The surface this antibody Fv covers on the DUF930 domain-containing protein of Chelatococcus reniformis is a patchwork of helices, strands and loops, with exposed charges set among small nonpolar patches. VH lies along a strand and the arginine-bearing loop that leads into it, and reaches across to an alanine-rich helix. VL covers neighboring loops that present an aspartate and a proline. All structures described here are computed, and the changes in binding are estimates drawn from them that no experiment has tested.

Target sequence: MIRMAVLAMGVTLLGVAQAAAESHLDHVLKRLEPDSRFNQVCDMAAMAAIGKSEAGLRPDRAMLDAAGPVKRVGDTATGEGAVIRSKGHWYGLSFVCETTPDRMRVRSFDYKLLGEIPQSKWEELGLWR

Starting binder: VH: EVKLEESGGGLVQPGGSMKLSCVASGFYFSNSFMNWVRQSPEKGLDWVAEIEMDLYDYVTHYAESVKGRFTISRDDSKNSVYLQMNNLRPEDTGIYYCTPPIFAMRYWGQGTLVTVSA VL: DVVMTQTPLSLPVSLGDQASISCRSSQSVLNKYGNNYLHWFLQKPGQSPKLLIYKASNRASGVPERFSGSGSGTDFTLKISRVEAEDLGVYFCSQDYQLPITFGGGTKLEIK

In silico complex, binder last:
Amino acid sequence: MIRMAVLAMGVTLLGVAQAAAESHLDHVLKRLEPDSRFNQVCDMAAMAAIGKSEAGLRPDRAMLDAAGPVKRVGDTATGEGAVIRSKGHWYGLSFVCETTPDRMRVRSFDYKLLGEIPQSKWEELGLWR
Amino acid sequence: EVKLEESGGGLVQPGGSMKLSCVASGFYFSNSFMNWVRQSPEKGLDWVAEIEMDLYDYVTHYAESVKGRFTISRDDSKNSVYLQMNNLRPEDTGIYYCTPPIFAMRYWGQGTLVTVSA
Amino acid sequence: DVVMTQTPLSLPVSLGDQASISCRSSQSVLNKYGNNYLHWFLQKPGQSPKLLIYKASNRASGVPERFSGSGSGTDFTLKISRVEAEDLGVYFCSQDYQLPITFGGGTKLEIK
Repeated sequence: MIRMAVLAMGVTLLGVAQAAAESHLDHVLKRLEPDSRFNQVCDMAAMAAIGKSEAGLRPDRAMLDAAGPVKRVGDTATGEGAVIRSKGHWYGLSFVCETTPDRMRVRSFDYKLLGEIPQSKWEELGLWR
Repeated sequence: EVKLEESGGGLVQPGGSMKLSCVASGFYFSNSFMNWVRQSPEKGLDWVAEIEMDLYDYVTHYAESVKGRFTISRDDSKNSVYLQMNNLRPEDTGIYYCTPPIFAMRYWGQGTLVTVSA
Repeated sequence: DVVMTQTPLSLPVSLGDQASISCRSSQSVLNKYGNNYLHWFLQKPGQSPKLLIYKASNRASGVPERFSGSGSGTDFTLKISRVEAEDLGVYFCSQDYQLPITFGGGTKLEIK
């Protein structure tokens, strides 16, 4: 009796919760300070874009300001010194990243791959294996 | 150079269906949201639909006036975005543009004309 | 929905005049990080819209310095310091702060 009512209410709540629930990522992003949130979504977009578009690259780290400054106009960031790590190697890129007004998503990410960063430069740029 | 080429418009009767296509080049299409915007003399510029990118599971958004009748979709392997339009009405008449939200819709094609008339 | 209201609807000018076009939104398009999601376009007859100003005050690439944008929140202005023949056409403002994206009704810049 009570078990069947709880199961029915549980299924209904799960259905409504799924329809209205935020993703786990959204919960994490909402807790970040504004600049950290911006950097996080742009880093994720960089890794996703490069992993999709560049055969043989599987990015697992991005740092958009490692080898040069990032200029931000509104919620659009540009830079010439971003880096990504793939399979223990670092690659430079220039980029344009534009977020939504709440910085929860990237609306557009564009880039130009600049080539592998020689290991002799890693310490200067704060890079690691 | 960014290029956007809309196609698939034409004359259709009320209640009819039509599918628009847009082929894009000159930017990383799969890394961008895409929008359809239409323009008519009566209503001016009127946003229709948006589709997000693969990173966000291709989530879609629609203007209330087209919700349930129009479906936006994309094929990243073809650098293409589509608009399936069903149950067309005379107020859907206009020039349809696809635009990415790069620098606030900086890039526009020539558009494709949709005329819904008996 | 954010309603965008442009004034004037028609702006007759002589070449070389200064022109000023107003756009007002029914609610703020300023995000909490200080960025205004208000943009300006020019559409010439038979052409697609062309972006002039994005995020209230930033000139798009290739747009002449005679164009400037200002304002914040709900009140925005496009200025043309010296109107040239190629500036004639219809000017639109838009907001993409929230969906639906919305546009002003347009301001026709035309010769007296």

Residues are numbered sequentially along each chain, without an antibody numbering scheme. In the starting model, VH Asn31 and Phe33 form backbone-to-backbone hydrogen bonds with target Phe109 and Arg107, respectively. Acidic binder residues pair with target Lys52, Arg105 and Arg107, while VL Asn31, Asn35 and Tyr37 hydrogen-bond to target Asp75. Each variant is compared with the parent sequence, meaning the best design up to that point.

If VH Y28M and F33V are introduced together with VL Y37E and D96Y, binding is predicted to weaken. VL Glu37 puts a negative charge beside target Asp75, where tyrosine offered a hydrogen bond. VL Tyr96 still touches target Arg107 but cannot form the aspartate's salt bridge. VH Val33 keeps its backbone bond while losing contact with target Val106, and VH Met28 adds contact with target Asp110. Poorer charge matching is a plausible cause, though no replacement is isolated. The parent sequence stays.

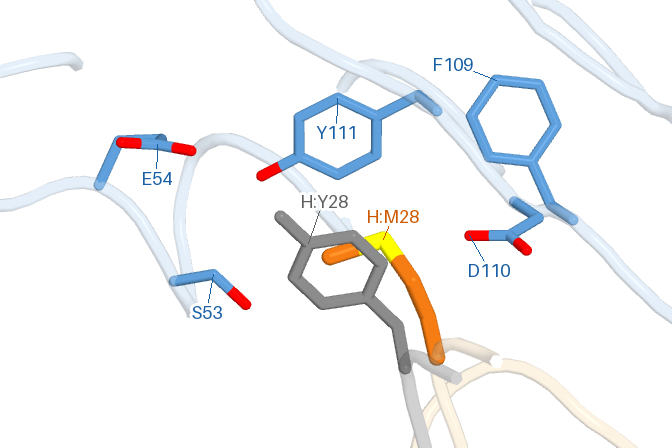
VH Y28M is shown near target Phe109, Asp110 and Tyr111, with the old side chain in gray, the new one in orange and target residues in blue. Dashes in these pictures mark polar contacts in a single prediction; a bond that most other predictions lack is treated as absent in the text.

VH L55I leaves predicted binding about level with the parent sequence. Leucine rests against Ala45 and Ala48 on the target helix, whereas isoleucine, which branches closer to the backbone, only grazes them. Nearby, target Lys52 trades its salt bridge with VH Asp76 for hydrogen bonds with VH Ser30 and Asn31. These shifts may be minor or may cancel out, and the replacement is not kept.

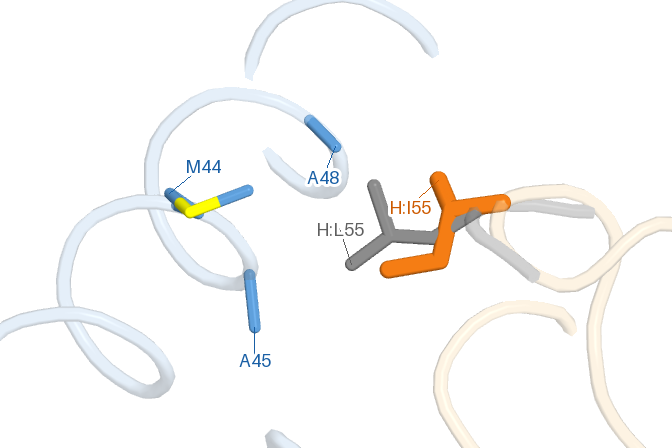
VH L55I is shown beside target Met44, Ala45 and Ala48.

Variant VH Y56T, modeled against the target, shows a large loss in affinity. This CDR-H2 tyrosine lies against target Arg105 and Val106 and hydrogen-bonds to the Val106 backbone. Threonine retains only the Arg105 contact, and VH Leu55 also loses touch with target Ala48. Although threonine has a hydroxyl, it is probably too short to reach the same acceptor or cover the loop as a ring does. Tyrosine stays.

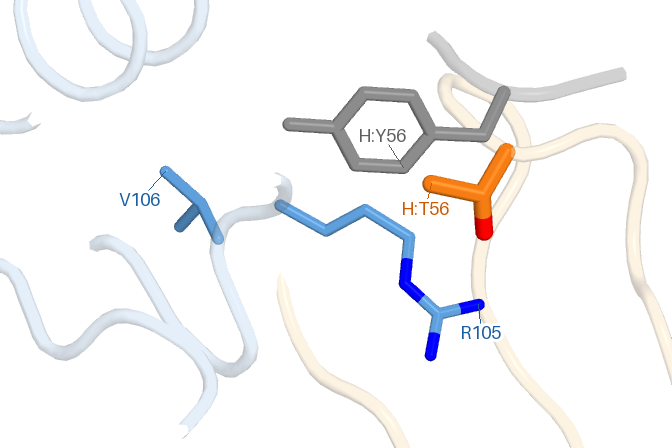
VH Y56T is shown with target Arg105 and Val106.

The predicted change in binding for VL Y37L is a large decrease. In CDR-L1, the tyrosine sits against target Asp75 and Pro101 and donates a hydrogen bond to the aspartate. Leucine keeps the proline contact but has no polar group for a carboxylate, and VL Tyr97 comes away from target Pro101. The site appears to suit a side chain that combines a broad face with a donor at its tip. The variant is dropped.

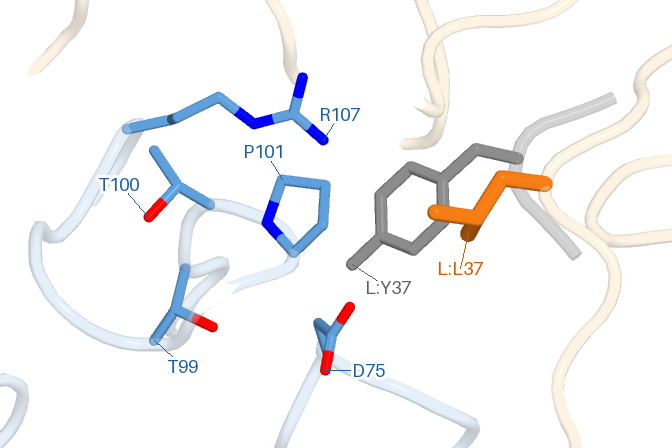
VL Y37L is shown among target Asp75, Thr99, Thr100, Pro101 and Arg107.

If VH Y56F is combined with VL N31M, Y37Q and N58I, binding is expected to weaken sharply. The model finds no reliable placement for this variant, so only the old contacts can be read. Phenylalanine lacks the hydroxyl available to bond with the backbone of target Val106, and methionine lacks the amide linking target Asp75 and Pro101. The ring beside Asp75 also goes, and the residue facing target Val73 changes. Lost hydrogen bonding may explain the result, but the cost cannot be divided among the replacements, and none is kept.

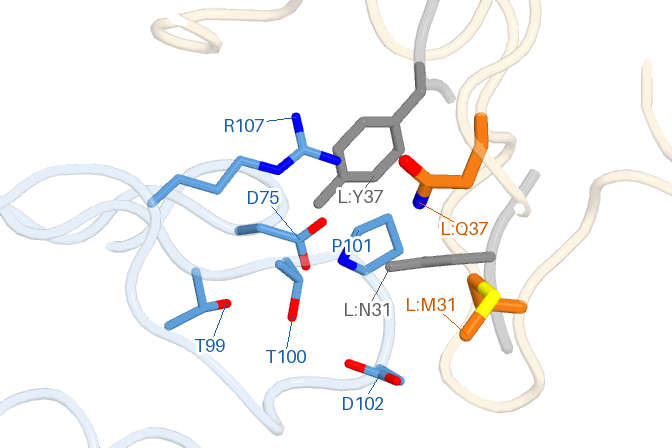
VL Y37Q and N31M are shown near target Asp75, Pro101 and Asp102.

VH S32V raises predicted binding above that of the parent sequence. This CDR-H1 position lies between the residues whose backbones pair with the target strand. Serine only brushes target Arg107 and Ser108, while valine settles against Ser108. Valine favors extended backbones, so it may steady the pairing as well as fill space. VH Phe103 loses its contact with target Val96, evidently at a tolerable cost. S32V joins the parent sequence.

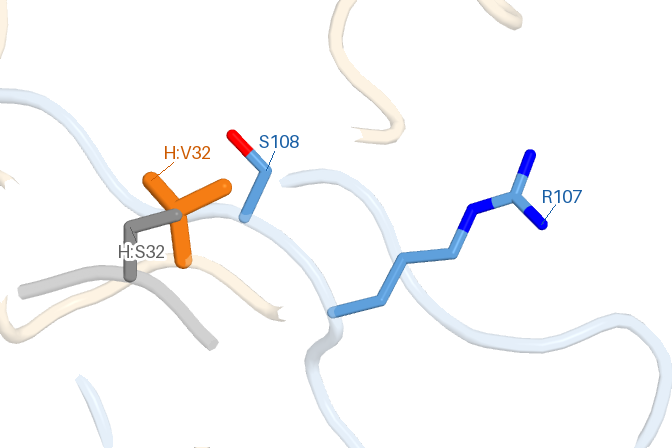
VH S32V is shown alongside target Arg107 and Ser108.

Variant VL Y33V shows a computed loss in affinity. The CDR-L1 tyrosine spans target Pro34, Asp102 and Arg103 and hydrogen-bonds to target Arg37. Valine still meets Pro34 and Arg103 but loses the rest, which suggests that the reach and polar tip of tyrosine are useful here. New contacts from VH Tyr28 and Ile102 do not compensate, nor does the separation of VL Lys32 from the similarly charged target Arg37. The replacement is set aside.

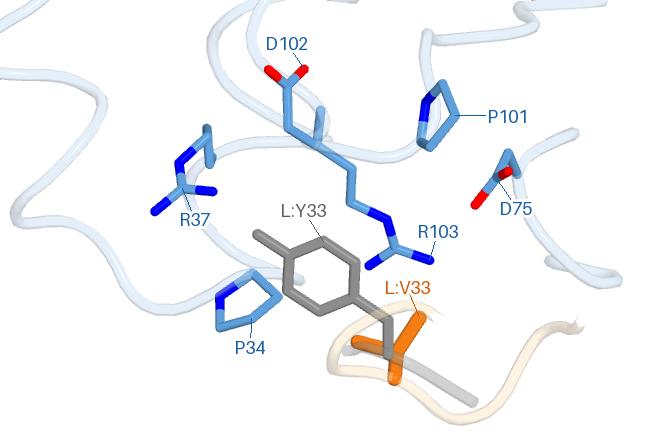
VL Y33V is shown with target Pro34, Arg37, Asp102 and Arg103.

For VH F33S, the expected change in binding is a steep decrease. In the parent sequence, phenylalanine lies across target Arg105, Val106 and Arg107 while its backbone bonds to Arg107. With serine, the complex cannot be modeled with confidence. Serine could in principle make the same backbone bond, so the likelier loss is the nonpolar bulk that covers the valine and the aliphatic stems of the arginines. Phenylalanine is retained.

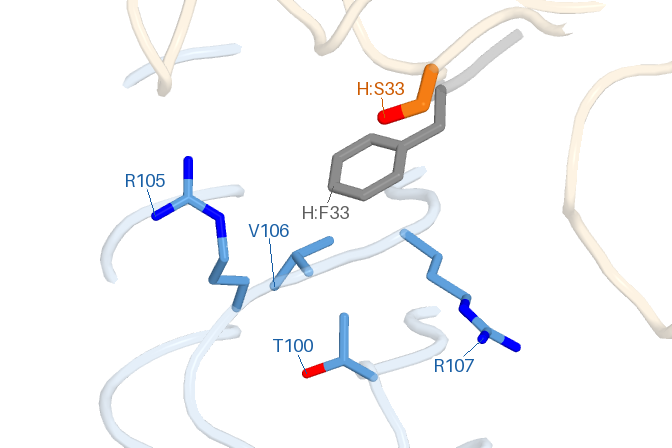
VH F33S is shown beside target Thr100, Arg105, Val106 and Arg107.

If VH P101A is introduced, binding is predicted to improve. Alanine preserves this CDR-H3 position's contact with target Arg107 and adds a hydrogen bond from its backbone to target Ser108. Elsewhere, VH Tyr58 gains a hydrogen bond to target Lys52. Removing proline frees a backbone amide and relaxes the local geometry, either of which could help the loop fit the strand. P101A is carried forward with S32V.

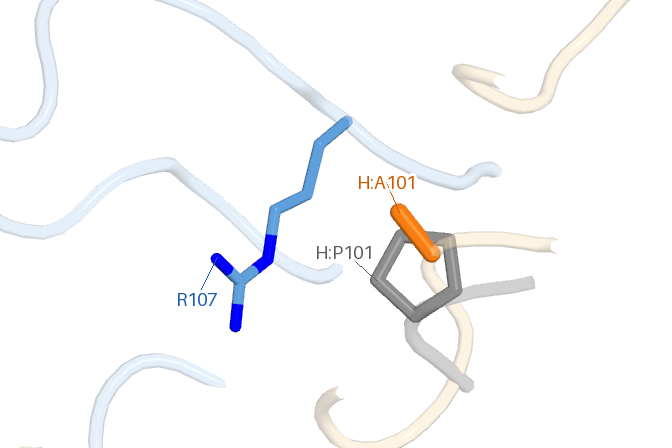
VH P101A is shown next to target Arg107.

Together, VH Y28S, M53I and A104G and VL Y97V move predicted binding up from the parent sequence. VH Ser28 touches target Asp110, where tyrosine lay against Tyr111. VH Ile53 loses target Arg107 and only skims Val106, VL Val97 draws back from target Pro101, and VH position 104 remains marginal. Target Lys52 gains hydrogen bonds with VH Ser30 and Asn31 while giving up VH Tyr58 and Asp76. These mostly lighter contacts do not explain the gain, and no single replacement can be credited. All four enter the parent sequence.

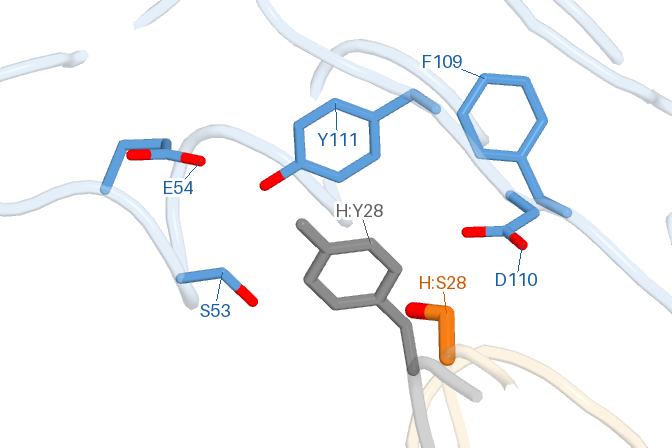
VH Y28S is shown near target Phe109, Asp110 and Tyr111.

The variant carrying VH F33H, D54K, A101E and F103V shows a large loss in modeled affinity. It has no dependable bound arrangement, leaving the old contacts as the only guide. Lysine replaces an aspartate that formed a salt bridge with target Lys52, inviting repulsion. Histidine brings a more polar ring to the target stretch from Arg105 to Arg107, glutamate adds bulk and charge where alanine met Arg107, and valine removes the ring resting on target Thr76. Any of these could contribute, and the set is discarded.

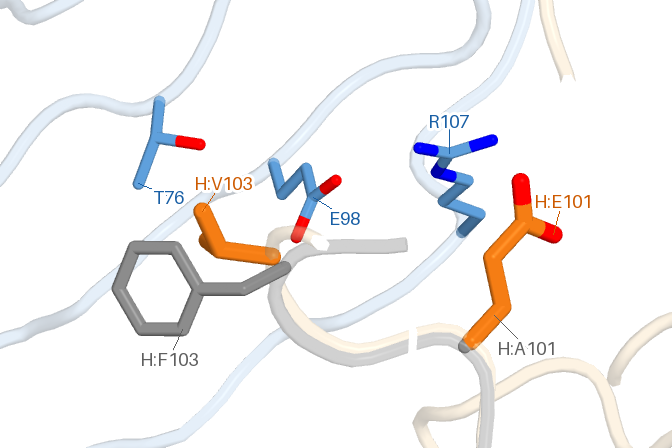
VH F103V and A101E are shown with target Thr76, Glu98 and Arg107, with the variant laid onto the earlier design's pose.

The computed effect of VL Y37A on binding is a large decrease. Alanine makes no lasting contact with the target, giving up both the hydrogen bond to Asp75 and the packing against Asp75 and Pro101. Leucine keeps the proline contact and also fares badly, so nonpolar contact alone seems insufficient at this position. The parent sequence keeps its tyrosine.

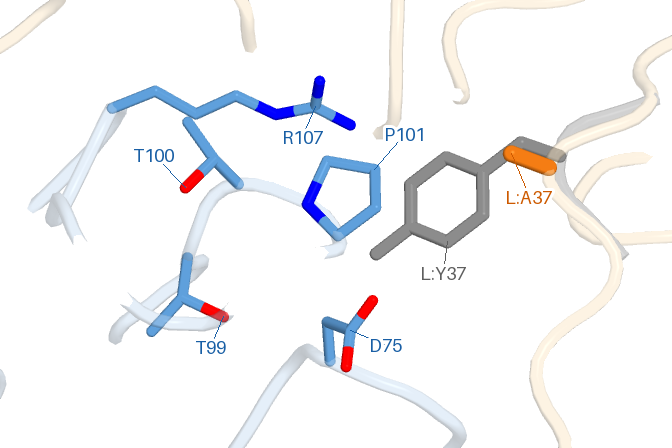
VL Y37A is shown among target Asp75, Thr100 and Pro101.

If VH I102N is introduced, binding is expected to stay about the same. The CDR-H3 isoleucine makes only glancing contact with target Glu98 and Ser108. Asparagine sits more closely against Ser108, but VH Ala101 loses contact with target Arg107, and VL Lys55 brings its positive charge near that arginine. The position appears to accept either a polar or a nonpolar side chain of this size. Isoleucine stays.

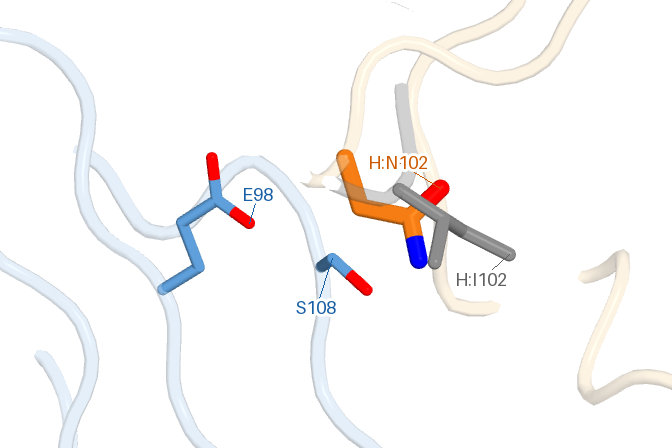
VH I102N is shown with target Glu98 and Ser108, with the old binder laid onto the new pose.

VH N31M and Y56R, combined with VL Y37S and D96F, send predicted binding far below that of the parent sequence. No trustworthy model of the complex emerges. Judging from the old contacts, methionine removes the amide beside target Lys52, and arginine places a positive charge where tyrosine lay against target Arg105. Serine is probably too short to reach target Asp75, and phenylalanine cannot form the salt bridge with target Arg107. Their individual effects cannot be separated, and none is adopted.

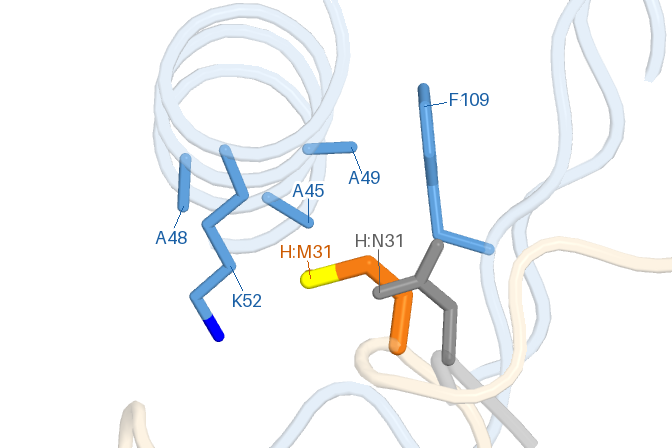
VH N31M is shown near target Ala49, Lys52 and Phe109.

Variant VH S30A shows essentially no change in predicted affinity. The serine's backbone hydrogen bond to target Lys52 gives way to simple contact from alanine. That lysine also loses its bond to VH Asn31 and regains the salt bridge with framework residue VH Asp76. As with L55I, it seems able to exchange partners at little cost. Serine is retained.

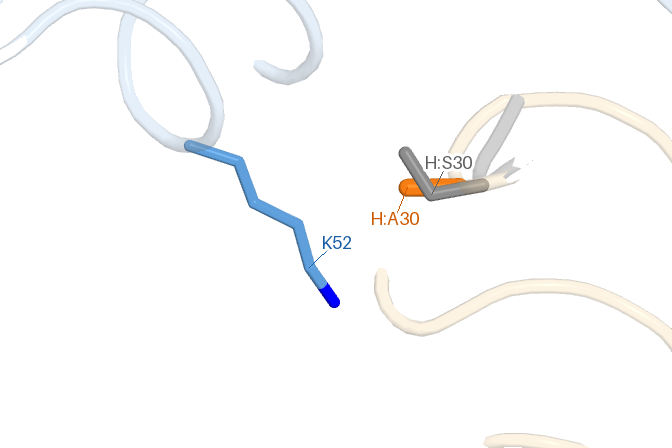
VH S30A is shown beside target Lys52.

The best design overall carries VH Y28S, S32V, M53I, P101A and A104G with VL Y97V. It is predicted to bind far better than the starting binder, and its interface is modeled with confidence, although VH Asp57 sits near the like charge of target Glu22.

Its sequence is: VH: EVKLEESGGGLVQPGGSMKLSCVASGFSFSNVFMNWVRQSPEKGLDWVAEIEIDLYDYVTHYAESVKGRFTISRDDSKNSVYLQMNNLRPEDTGIYYCTPAIFGMRYWGQGTLVTVSA VL: DVVMTQTPLSLPVSLGDQASISCRSSQSVLNKYGNNYLHWFLQKPGQSPKLLIYKASNRASGVPERFSGSGSGTDFTLKISRVEAEDLGVYFCSQDVQLPITFGGGTKLEIK

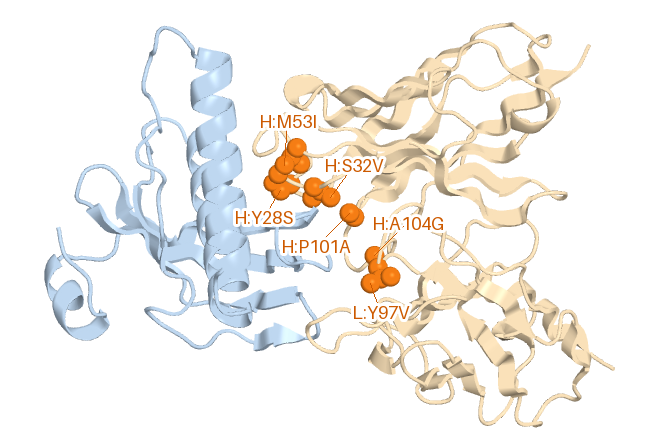
The whole final complex is shown with the target in pale blue, the binder in pale orange and the side chains that differ from the start as orange spheres.

The predictions favor a binder that fits closely along the target from Arg105 to Phe109 while holding the loops bearing Asp75 and Pro101. Aromatic residues appear to carry much of this interface: phenylalanine at VH 33 over the arginine stems, tyrosine at VH 56 reaching the target Val106 backbone, and tyrosine at VL 37 bonding to target Asp75. Tyrosine at VL 33 contributes too, with a smaller penalty when replaced. Beside the strand, the individually supported gains come from valine at VH 32 and alanine in place of proline at VH 101. The other retained replacements are supported only as a group.

The favored models also keep acids at VH 52, VH 54 and VL 96, facing target Arg105, Lys52 and Arg107 respectively, and asparagines at VL 31 and VL 35 around target Asp75, though none of these is tested alone. VH 30, 55 and 102 tolerate the similarly sized replacements tried. The predictions argue most clearly against exchanging the central aromatic rings for smaller side chains and, on the weaker evidence of combined variants, against placing like charges beside target Asp75, Lys52 or Arg105.